The target is an Immunity protein 35 domain-containing protein from Chitinophagaceae.

Target sequence: MLNFEQAKVIALSKLKEIENEAKIRLAFFENDTLSFDYGWVFFYQSEEFVKTGDTQNMIGGNAPILIDKYDGNIYLTGTRKDIKEYVKIYSEFKKTWLS

Starting antibody Fv, with VH and VL each numbered sequentially: VH: QVQLQESGPGLVAPSQSLSITCTVSGFSLTSYPVNWVRQPPGKGLEWLGMIFVNGVTSYNSALKSRLSISKDNSKSQVFLKMNSLHTDDTARYYCARQNSPRLDYWGQGTTVTVSS VL: DIVLTQSPASLSASVGETVTITCRASGNAGKEFAWYQQKQGKSPQLLVYYVSKLADGVPSRFSGSGSGTQYSLKINSLQPDDFGSYYCQHIGETHTFGGGTKLEIK

Predicted starting complex, target first:
Amino acid sequence: MLNFEQAKVIALSKLKEIENEAKIRLAFFENDTLSFDYGWVFFYQSEEFVKTGDTQNMIGGNAPILIDKYDGNIYLTGTRKDIKEYVKIYSEFKKTWLS
Amino acid sequence: QVQLQESGPGLVAPSQSLSITCTVSGFSLTSYPVNWVRQPPGKGLEWLGMIFVNGVTSYNSALKSRLSISKDNSKSQVFLKMNSLHTDDTARYYCARQNSPRLDYWGQGTTVTVSS
Amino acid sequence: DIVLTQSPASLSASVGETVTITCRASGNAGKEFAWYQQKQGKSPQLLVYYVSKLADGVPSRFSGSGSGTQYSLKINSLQPDDFGSYYCQHIGETHTFGGGTKLEIK
């Protein structure tokens, strides 16, 4: 099972991929990371918004990054539902289907 | 049909290094972690370590300085290396697939004898 | 790291009896807890995971229970095929096995 620091390294690597593809500097909301039964969810925005709170710097499509603590897989959630619903769906899939 | 198969040297001298290969089929190493477990003759199971799908590793704290786990996803192979062998390292060595919190498929194991 | 103390180390029982194997954890082990069966000369096989969930194909006479630091595996109506060794496991940042219980028929 991953620990939090290992999961954060994985999530940061994924964030750098998204950053390179979008050509926008990104950062995590370090204090908002959600812990749940199967791992963690990392929230991000543009680096400038994270630093300044200036809504002119907000980006869309910033699906939170879910890291599974058992296998280390990366799952992009979404922005259409409350994050608790994505976590519930993911947890039920892992519990029922034993992926 | 998920399968794991260990291949090792059989007999190794003390102070040398052990290398064991786990070849997997029926699943991808990008989807499931693999664990290494050993069992000395007539003794219990001892977890050695694991490799996560992204290549991160975790090791038994007592053995960490002597262990290295790596993999080649394209060859479906996981590698265990153990340095500075002693006779106490004589055991049957298993690899096993991790599915969330459980080791659901195990190889048949390979016996390694450390003797001069 | 969590240390698991498994008891008894060996157990003799008759066919049809009910046996219980216990595992004590040195700290809160939560739900990341499993049991394995190993028959003589074979690889270990998963019996129970998430404390109480049976692996596919495991008979309902096997049951797991526990929380915190106390965990148990119960085998009702012991069958001849149940001989072998049983191991508890905690799945944390490192994995830990108990010392094992050898189950022999009288």
């Amino acid at each position: 099972m991953l620990n939090f620091e290992q999961a954060k390294v994985i999530a940061l690597s994924k964030l750098k991929e998204i950053e390179n593809e979008a050509k926008i500097r990104l950062a995590f909301f370090e204090n908002d990371t959600l812990s749940f039964d199967y791992g963690w969810v990392f929230f991000y925005q543009s680096e400038e918004f994270v630093k300044t709170g200036d809504t002119q710097n907000m980006i869309g499509g910033n699906a939170p990054i879910l890291i599974d603590k058992y296998d280390g897989n990366i799952y992009l959630t979404g922005t259409r539902k409350d994050i608790k619903e994505y976590v519930k769906i993911y947890s039920e899939f892992k519990k029922t289907w034993l992926s | 049909q998920v399968q794991l198969q260990e291949s090792g040297p059989g007999l190794v001298a003390p102070s040398q290094s052990l290398s064991i290969t786990c070849t997997v089929s029926g699943f991808s190493l990008t989807s499931y972690p693999v664990n290494w477990v050993r069992q000395p003759p007539g003794k219990g199971l001892e977890w050695l370590g694991m490799i996560f799908v992204n290549g991160v590793t975790s090791y038994n704290s007592a053995l960490k300085s002597r262990l290295s786990i790596s993999k080649d996803n394209s060859k479906s192979q996981v590698f265990l290396k153990m340095n500075s062998l002693h006779t106490d390292d004589t055991a049957r060595y298993y690899c096993a697939r991790q599915n969330s919190p459980r080791l659901d498929y195990w190889g048949q194991g390979t016996t390694v004898t450390v003797s001069s | 790291d969590i240390v698991l103390t498994q008891s008894p180390a060996s157990l003799s029982a008759s066919v049809g009896e009910t046996v219980t194997i216990t595992c004590r954890a040195s700290g809160n082990a939560g739900k990341e807890f499993a049991w394995y069966q190993q028959k003589q000369g074979k690889s270990p096989q998963l019996l129970v995971y998430y404390v109480s969930k049976l692996a596919d194909g495991v008979p309902s006479r096997f049951s797991g229970s526990g929380s915190g630091t106390q965990y148990s595996l119960k085998i009702n109506s012991l069958q001849p095929d149940d001989f072998g060794s049983y191991y508890c496991q905690h799945i944390g940042e490192t994995h830990t096995f108990g010392g094992g219980t050898k189950l022999e028929i009288k």

Every structure and binding outcome here is a prediction, with no experimental measurement behind it.

Problem: In the first round, should glutamine in place of VH Asn99 make the antibody bind worse than its parent, the best design so far?

Solution: No, predicted binding is about the same. Asn99 hydrogen-bonds to the backbone of target Ser99, whereas the longer glutamine only grazes target Trp97. VH Ser58 gains a hydrogen bond to target Gln6, while a few contacts elsewhere disappear. Gains and losses seem to balance, and the parent stays.

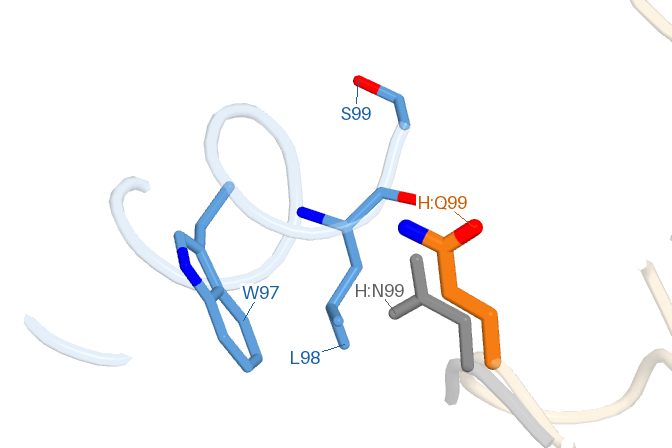
Glutamine in place of VH Asn99 near target Trp97, Leu98 and Ser99, with the old side chain gray, the new one orange and target residues blue. Each close-up shows one of several predicted models, with close polar atoms joined by dashes; the text follows the consensus of the predictions, so the two can differ.

Problem: Is predicted binding lower or higher with leucine in place of VL Glu93?

Solution: Much lower. Glu93, in CDR-L3, rests against target Asn3, and the leucine variant has no reliable pose. A polar side chain may suit that polar neighbor better than a hydrocarbon does. Glutamate stays.

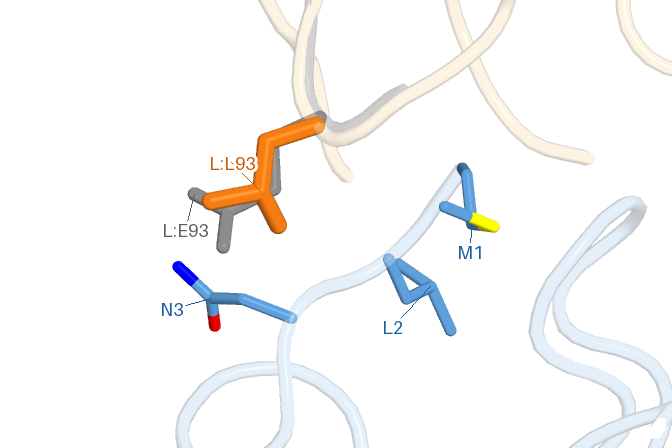
Leucine in place of VL Glu93, overlaid on the parent's pose beside target Met1, Leu2 and Asn3.

Problem: What does phenylalanine in place of VH Ser100 do to the modelled interaction?

Solution: It tightens it greatly. The small serine in CDR-H3 touches only target Tyr70, but phenylalanine packs against target Tyr38, Tyr70, Lys94, Trp97 and Leu98. The ring probably fills a largely aromatic, hydrophobic patch that serine leaves vacant. Elsewhere, VH Thr57 and Ser58 gain hydrogen bonds to target Gln6, VH Pro101 shifts from target Tyr70 to Leu98, and VL Lys31 loses its salt bridge to target Asp37. This variant becomes the parent.

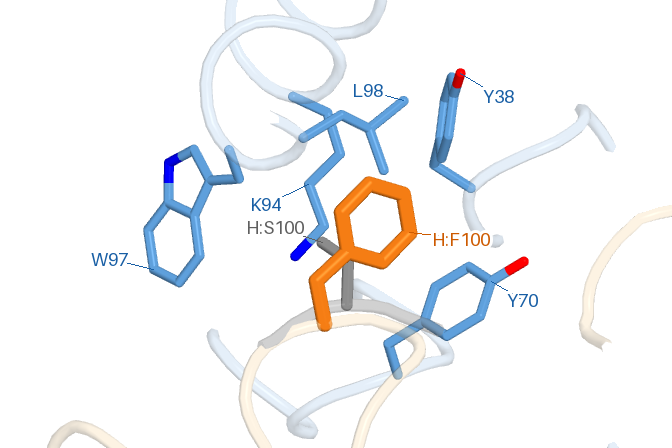
Phenylalanine in place of VH Ser100, among target Tyr38, Tyr70, Lys94, Trp97 and Leu98.

Problem: Is predicted binding better with tyrosine in place of VH Phe52, or not?

Solution: Not better; it is essentially unchanged. Both rings sit in CDR-H2 against target Met1, Leu2, Tyr70 and Asp71. Tyrosine adds hydrogen bonds to the backbone of Met1 and Leu2, and VL Glu93 gains one to target Asn3. These may merely replace bonds to water, leaving the shared ring as what matters. Phenylalanine stays.

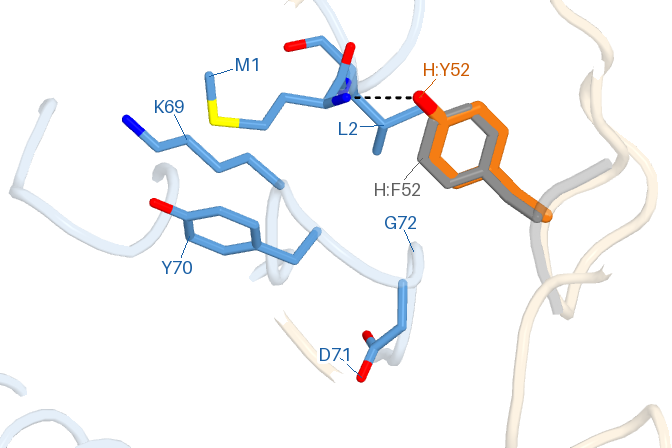
Tyrosine in place of VH Phe52, with target Met1, Leu2, Tyr70 and Asp71.

Problem: Do leucine in place of VL Tyr50 and isoleucine in place of VL Gly92 together weaken the computed interaction?

Solution: Yes, severely. In the parent, Tyr50 lies against target Leu98, and Gly92 makes a backbone-to-backbone hydrogen bond with target Met1. The variant cannot be placed with confidence. Losing the ring could matter, as could crowding a close backbone contact with a branched side chain, but this round cannot separate them. Neither change is kept.

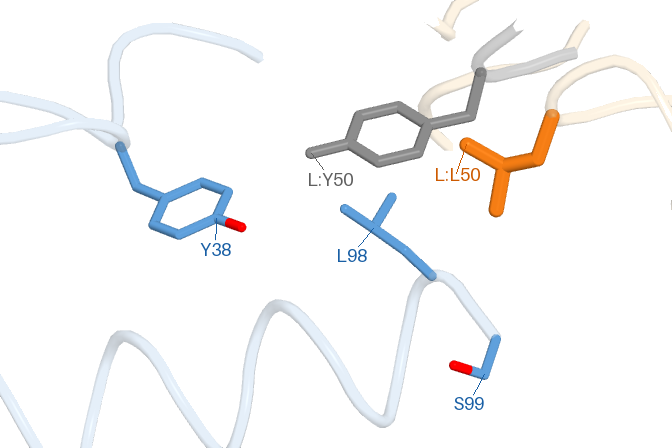
Leucine in place of VL Tyr50, with target Tyr38, Leu98 and Ser99.

Problem: Does threonine in place of VL Val51 weaken or strengthen the predicted grip?

Solution: It weakens it. Neither side chain at this CDR-L2 position touches the target consistently, so the contacts do not explain the loss. Valine stays.

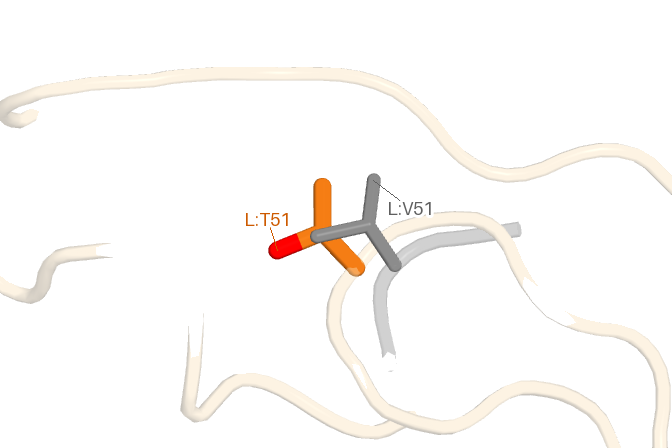
Threonine in place of VL Val51, with no target residue near enough to draw.

Problem: Should the variant with tryptophan in place of VH Val56 bind worse than the parent?

Solution: Yes, it is predicted to bind far worse. Valine nestles against target Leu2 and the helical residues Gln6 and Ile10, while tryptophan yields no dependable pose. The space probably suits a compact hydrophobic group and cannot hold a double ring. The parent stands.

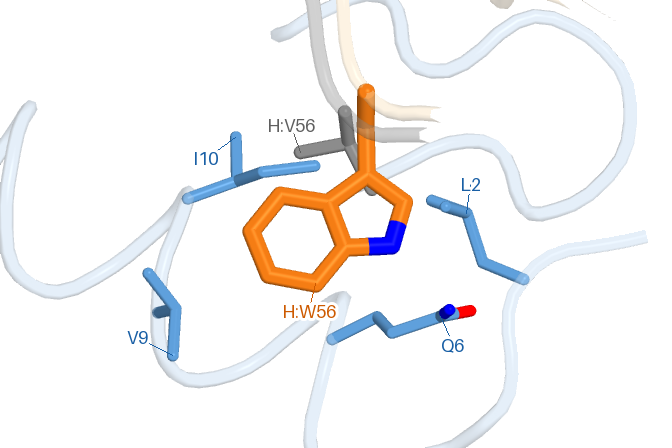
Tryptophan in place of VH Val56, near target Leu2, Gln6, Val9 and Ile10.

Problem: Is modelled binding lower or higher with isoleucine in place of VL Tyr50 and leucine in place of VL Glu93?

Solution: Lower. The antibody adopts a different pose, in which position 50 gives up target Leu98 and finds no stable partner. Leu93, far from target Asn3, now packs against target Leu34, Phe36 and Val87, and its backbone hydrogen-bonds to target Ser35 and Lys84. Those contacts belong to another arrangement, so they do not show that leucine suits the original site. Both changes are dropped.

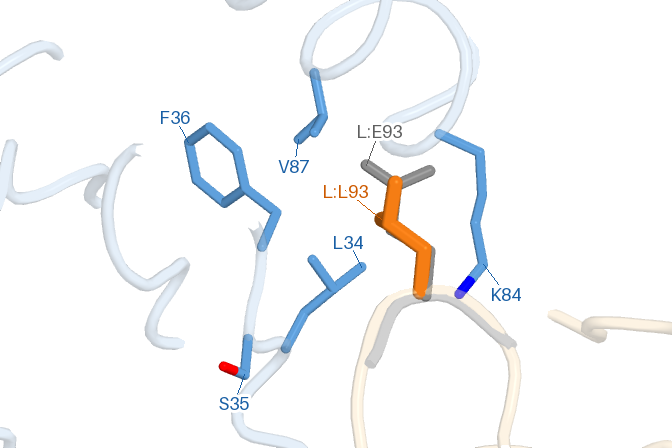
Leucine in place of VL Glu93, with the parent overlaid on the new pose near target Leu34, Ser35, Phe36, Lys84 and Val87.

Problem: What do glutamate in place of VH Gln98 and phenylalanine in place of VL Tyr49 do to the predicted interaction?

Solution: They loosen it sharply. Gln98 hydrogen-bonds to the backbone of target Tyr70, and the framework residue Tyr49 both touches target Leu98 and bonds to its backbone. No credible pose emerges for the variant. Each change removes a hydrogen-bond donor, and glutamate also brings negative charge near target Asp71, so either or both could be responsible. The parent stays.

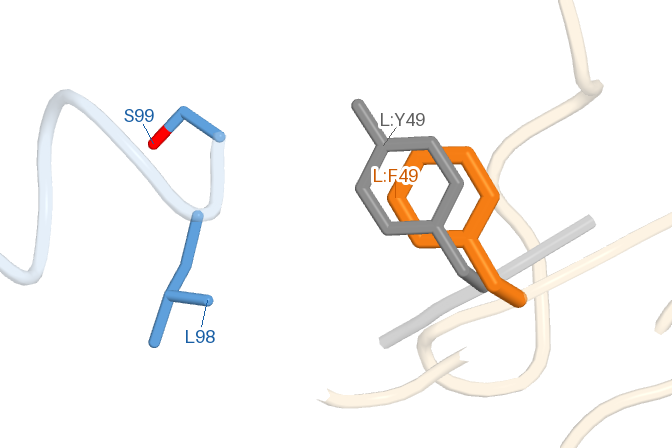
Phenylalanine in place of VL Tyr49, beside target Leu98 and Ser99.

Problem: Is computed binding better with tryptophan in place of VH Ser58 and tyrosine in place of VH Pro101, or not?

Solution: It is much worse. Ser58 hydrogen-bonds to target Gln6 and Pro101 leans on target Leu98, but with both replaced the pose is uncertain. The added rings may crowd the interface, though neither can be blamed individually. Both are discarded.

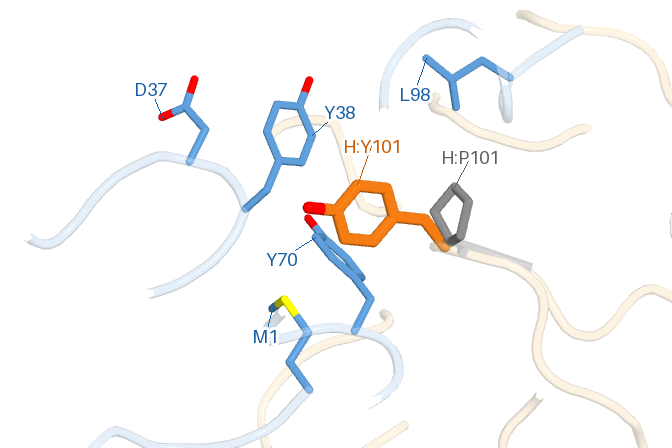
Tyrosine in place of VH Pro101, overlaid on the parent's pose near target Tyr38, Tyr70 and Leu98.

Problem: Does lysine in place of VH Phe52 weaken the modelled interaction?

Solution: Yes, greatly. Phenylalanine spans target Met1, Leu2, Tyr70 and Asp71, and the lysine variant settles into no trustworthy pose despite the nearby acid. Since tyrosine is tolerated here, the site probably needs a flat ring, which a flexible, charged chain cannot imitate. Phenylalanine remains.

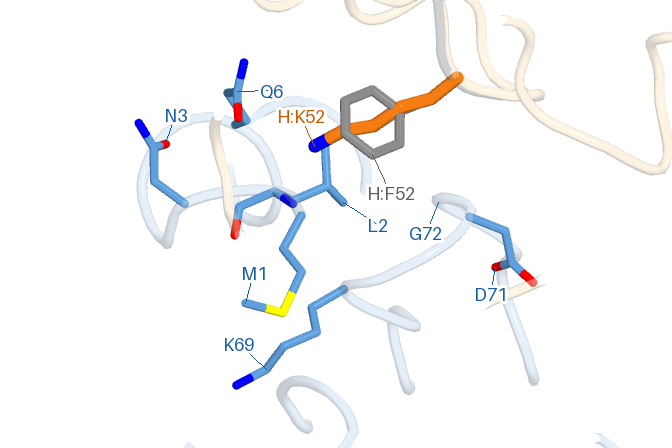
Lysine in place of VH Phe52, overlaid on the parent's pose near target Met1, Leu2 and Asp71.

Problem: Does lysine in place of VH Asn54 weaken or strengthen the expected grip?

Solution: It strengthens it. Asparagine in CDR-H2 touches target Ile10, while lysine reaches both Ile10 and Ile74. No salt bridge appears, so the benefit plausibly comes from its long hydrocarbon stem covering the isoleucines while the charged tip stays in water. This variant becomes the parent.

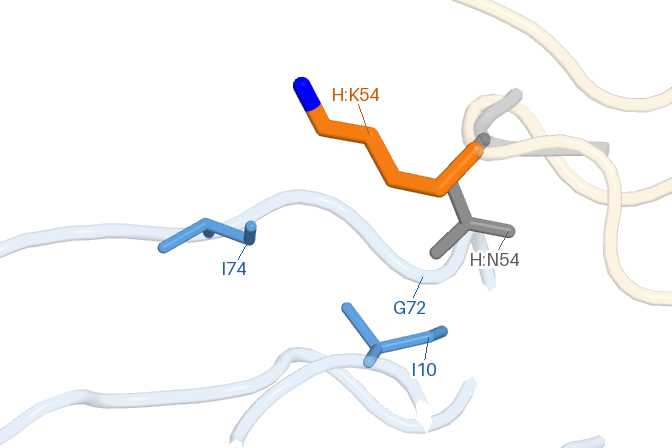
Lysine in place of VH Asn54, with target Ile10, Gly72 and Ile74.

Problem: Should isoleucine in place of VH Val53 give worse binding than the parent?

Solution: Yes, far worse in the prediction. Both residues pack against target Asp71, Gly72 and Asn73, but isoleucine loses the backbone-to-backbone hydrogen bond with Asp71. VL Glu32 also loses touch with target Met1. One extra carbon may be enough to push the two backbones apart. Valine stays.

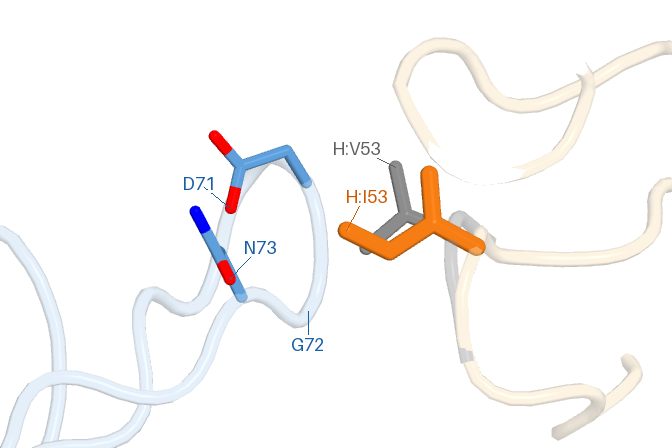
Isoleucine in place of VH Val53, against target Asp71, Gly72 and Asn73.

Problem: Is predicted binding lower or higher with glycine in place of VH Phe100?

Solution: Lower. Glycine merely brushes target Tyr70 and Leu98, abandoning the ring's contacts with target Tyr38, Lys94 and Trp97. VH Pro101 regains Tyr70, but VH Gln98 loses its bond to that residue's backbone. Like serine, glycine seems too small to fill the patch. Phenylalanine is retained.

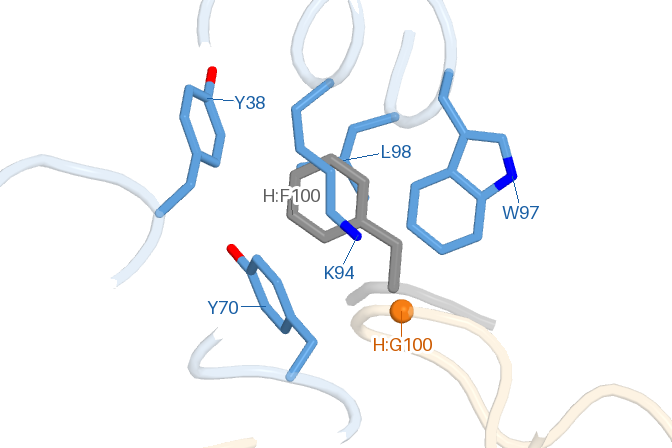
Glycine in place of VH Phe100, among target Tyr38, Tyr70, Lys94, Trp97 and Leu98.

Problem: What do arginine in place of VH Pro101 and leucine in place of VL Ile91 do to the computed interaction?

Solution: They tighten it. Proline touches target Leu98, whereas arginine both packs against and hydrogen-bonds to target Tyr70. VL position 91 only skims target Met1 before and after. VH Asn99 gains a hydrogen bond to target Trp97 as VH Arg102 loses one to its backbone. Arginine's flat, bond-donating tip suits a tyrosine partner, but neither change is tested alone, so the gain belongs to the pair. Both are kept.

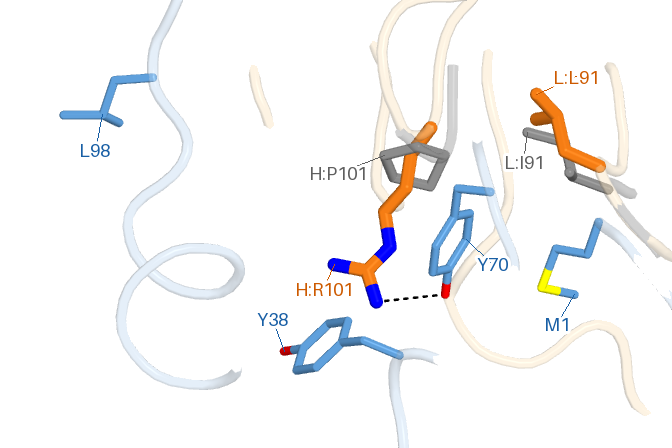
Arginine in place of VH Pro101 and leucine in place of VL Ile91, with target Met1, Tyr38, Tyr70 and Leu98.

This last variant is the best overall, carrying VH Lys54, Phe100 and Arg101 with VL Leu91. It has a confidently modelled interface and is predicted to bind far better than the start.

Final sequence: VH: QVQLQESGPGLVAPSQSLSITCTVSGFSLTSYPVNWVRQPPGKGLEWLGMIFVKGVTSYNSALKSRLSISKDNSKSQVFLKMNSLHTDDTARYYCARQNFRRLDYWGQGTTVTVSS VL: DIVLTQSPASLSASVGETVTITCRASGNAGKEFAWYQQKQGKSPQLLVYYVSKLADGVPSRFSGSGSGTQYSLKINSLQPDDFGSYYCQHLGETHTFGGGTKLEIK

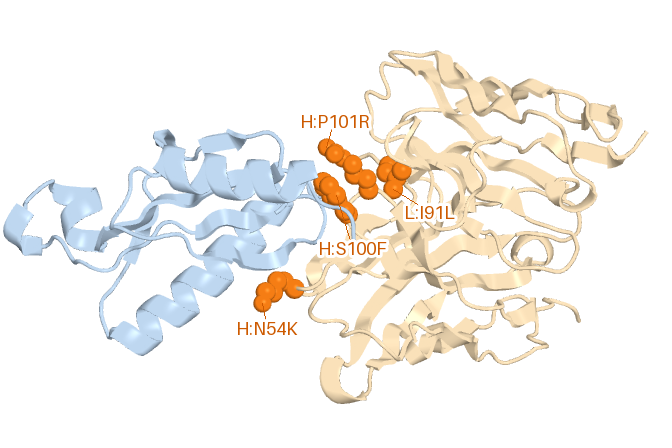
The final complex, with the target pale blue, the antibody pale orange and side chains that differ from the start as orange spheres.

For this target, the predictions favor two aromatic anchors: phenylalanine at VH 100 against target Tyr38, Tyr70, Lys94 and Trp97, and phenylalanine or tyrosine at VH 52 between the target's N-terminus and its Tyr70–Asp71 loop. They favor compact valines at VH 53 and 56, and lysine's long stem at VH 54 across target Ile10 and Ile74. Target Tyr70 is a hub for hydrogen bonds from VH Gln98, VL Glu32 and VH Arg101, the last favored in combination with VL Leu91.

The predictions also favor keeping VL Glu93 beside target Asn3, and VL Val51 for reasons that remain unclear. VL Tyr49, Tyr50 and Gly92 and VH Ser58 and Gln98 seem worth preserving, though they are only tested in pairs. The changes to avoid are tiny side chains at VH 100, lysine at VH 52, and extra bulk at VH 53 or 56, where the fit already appears close.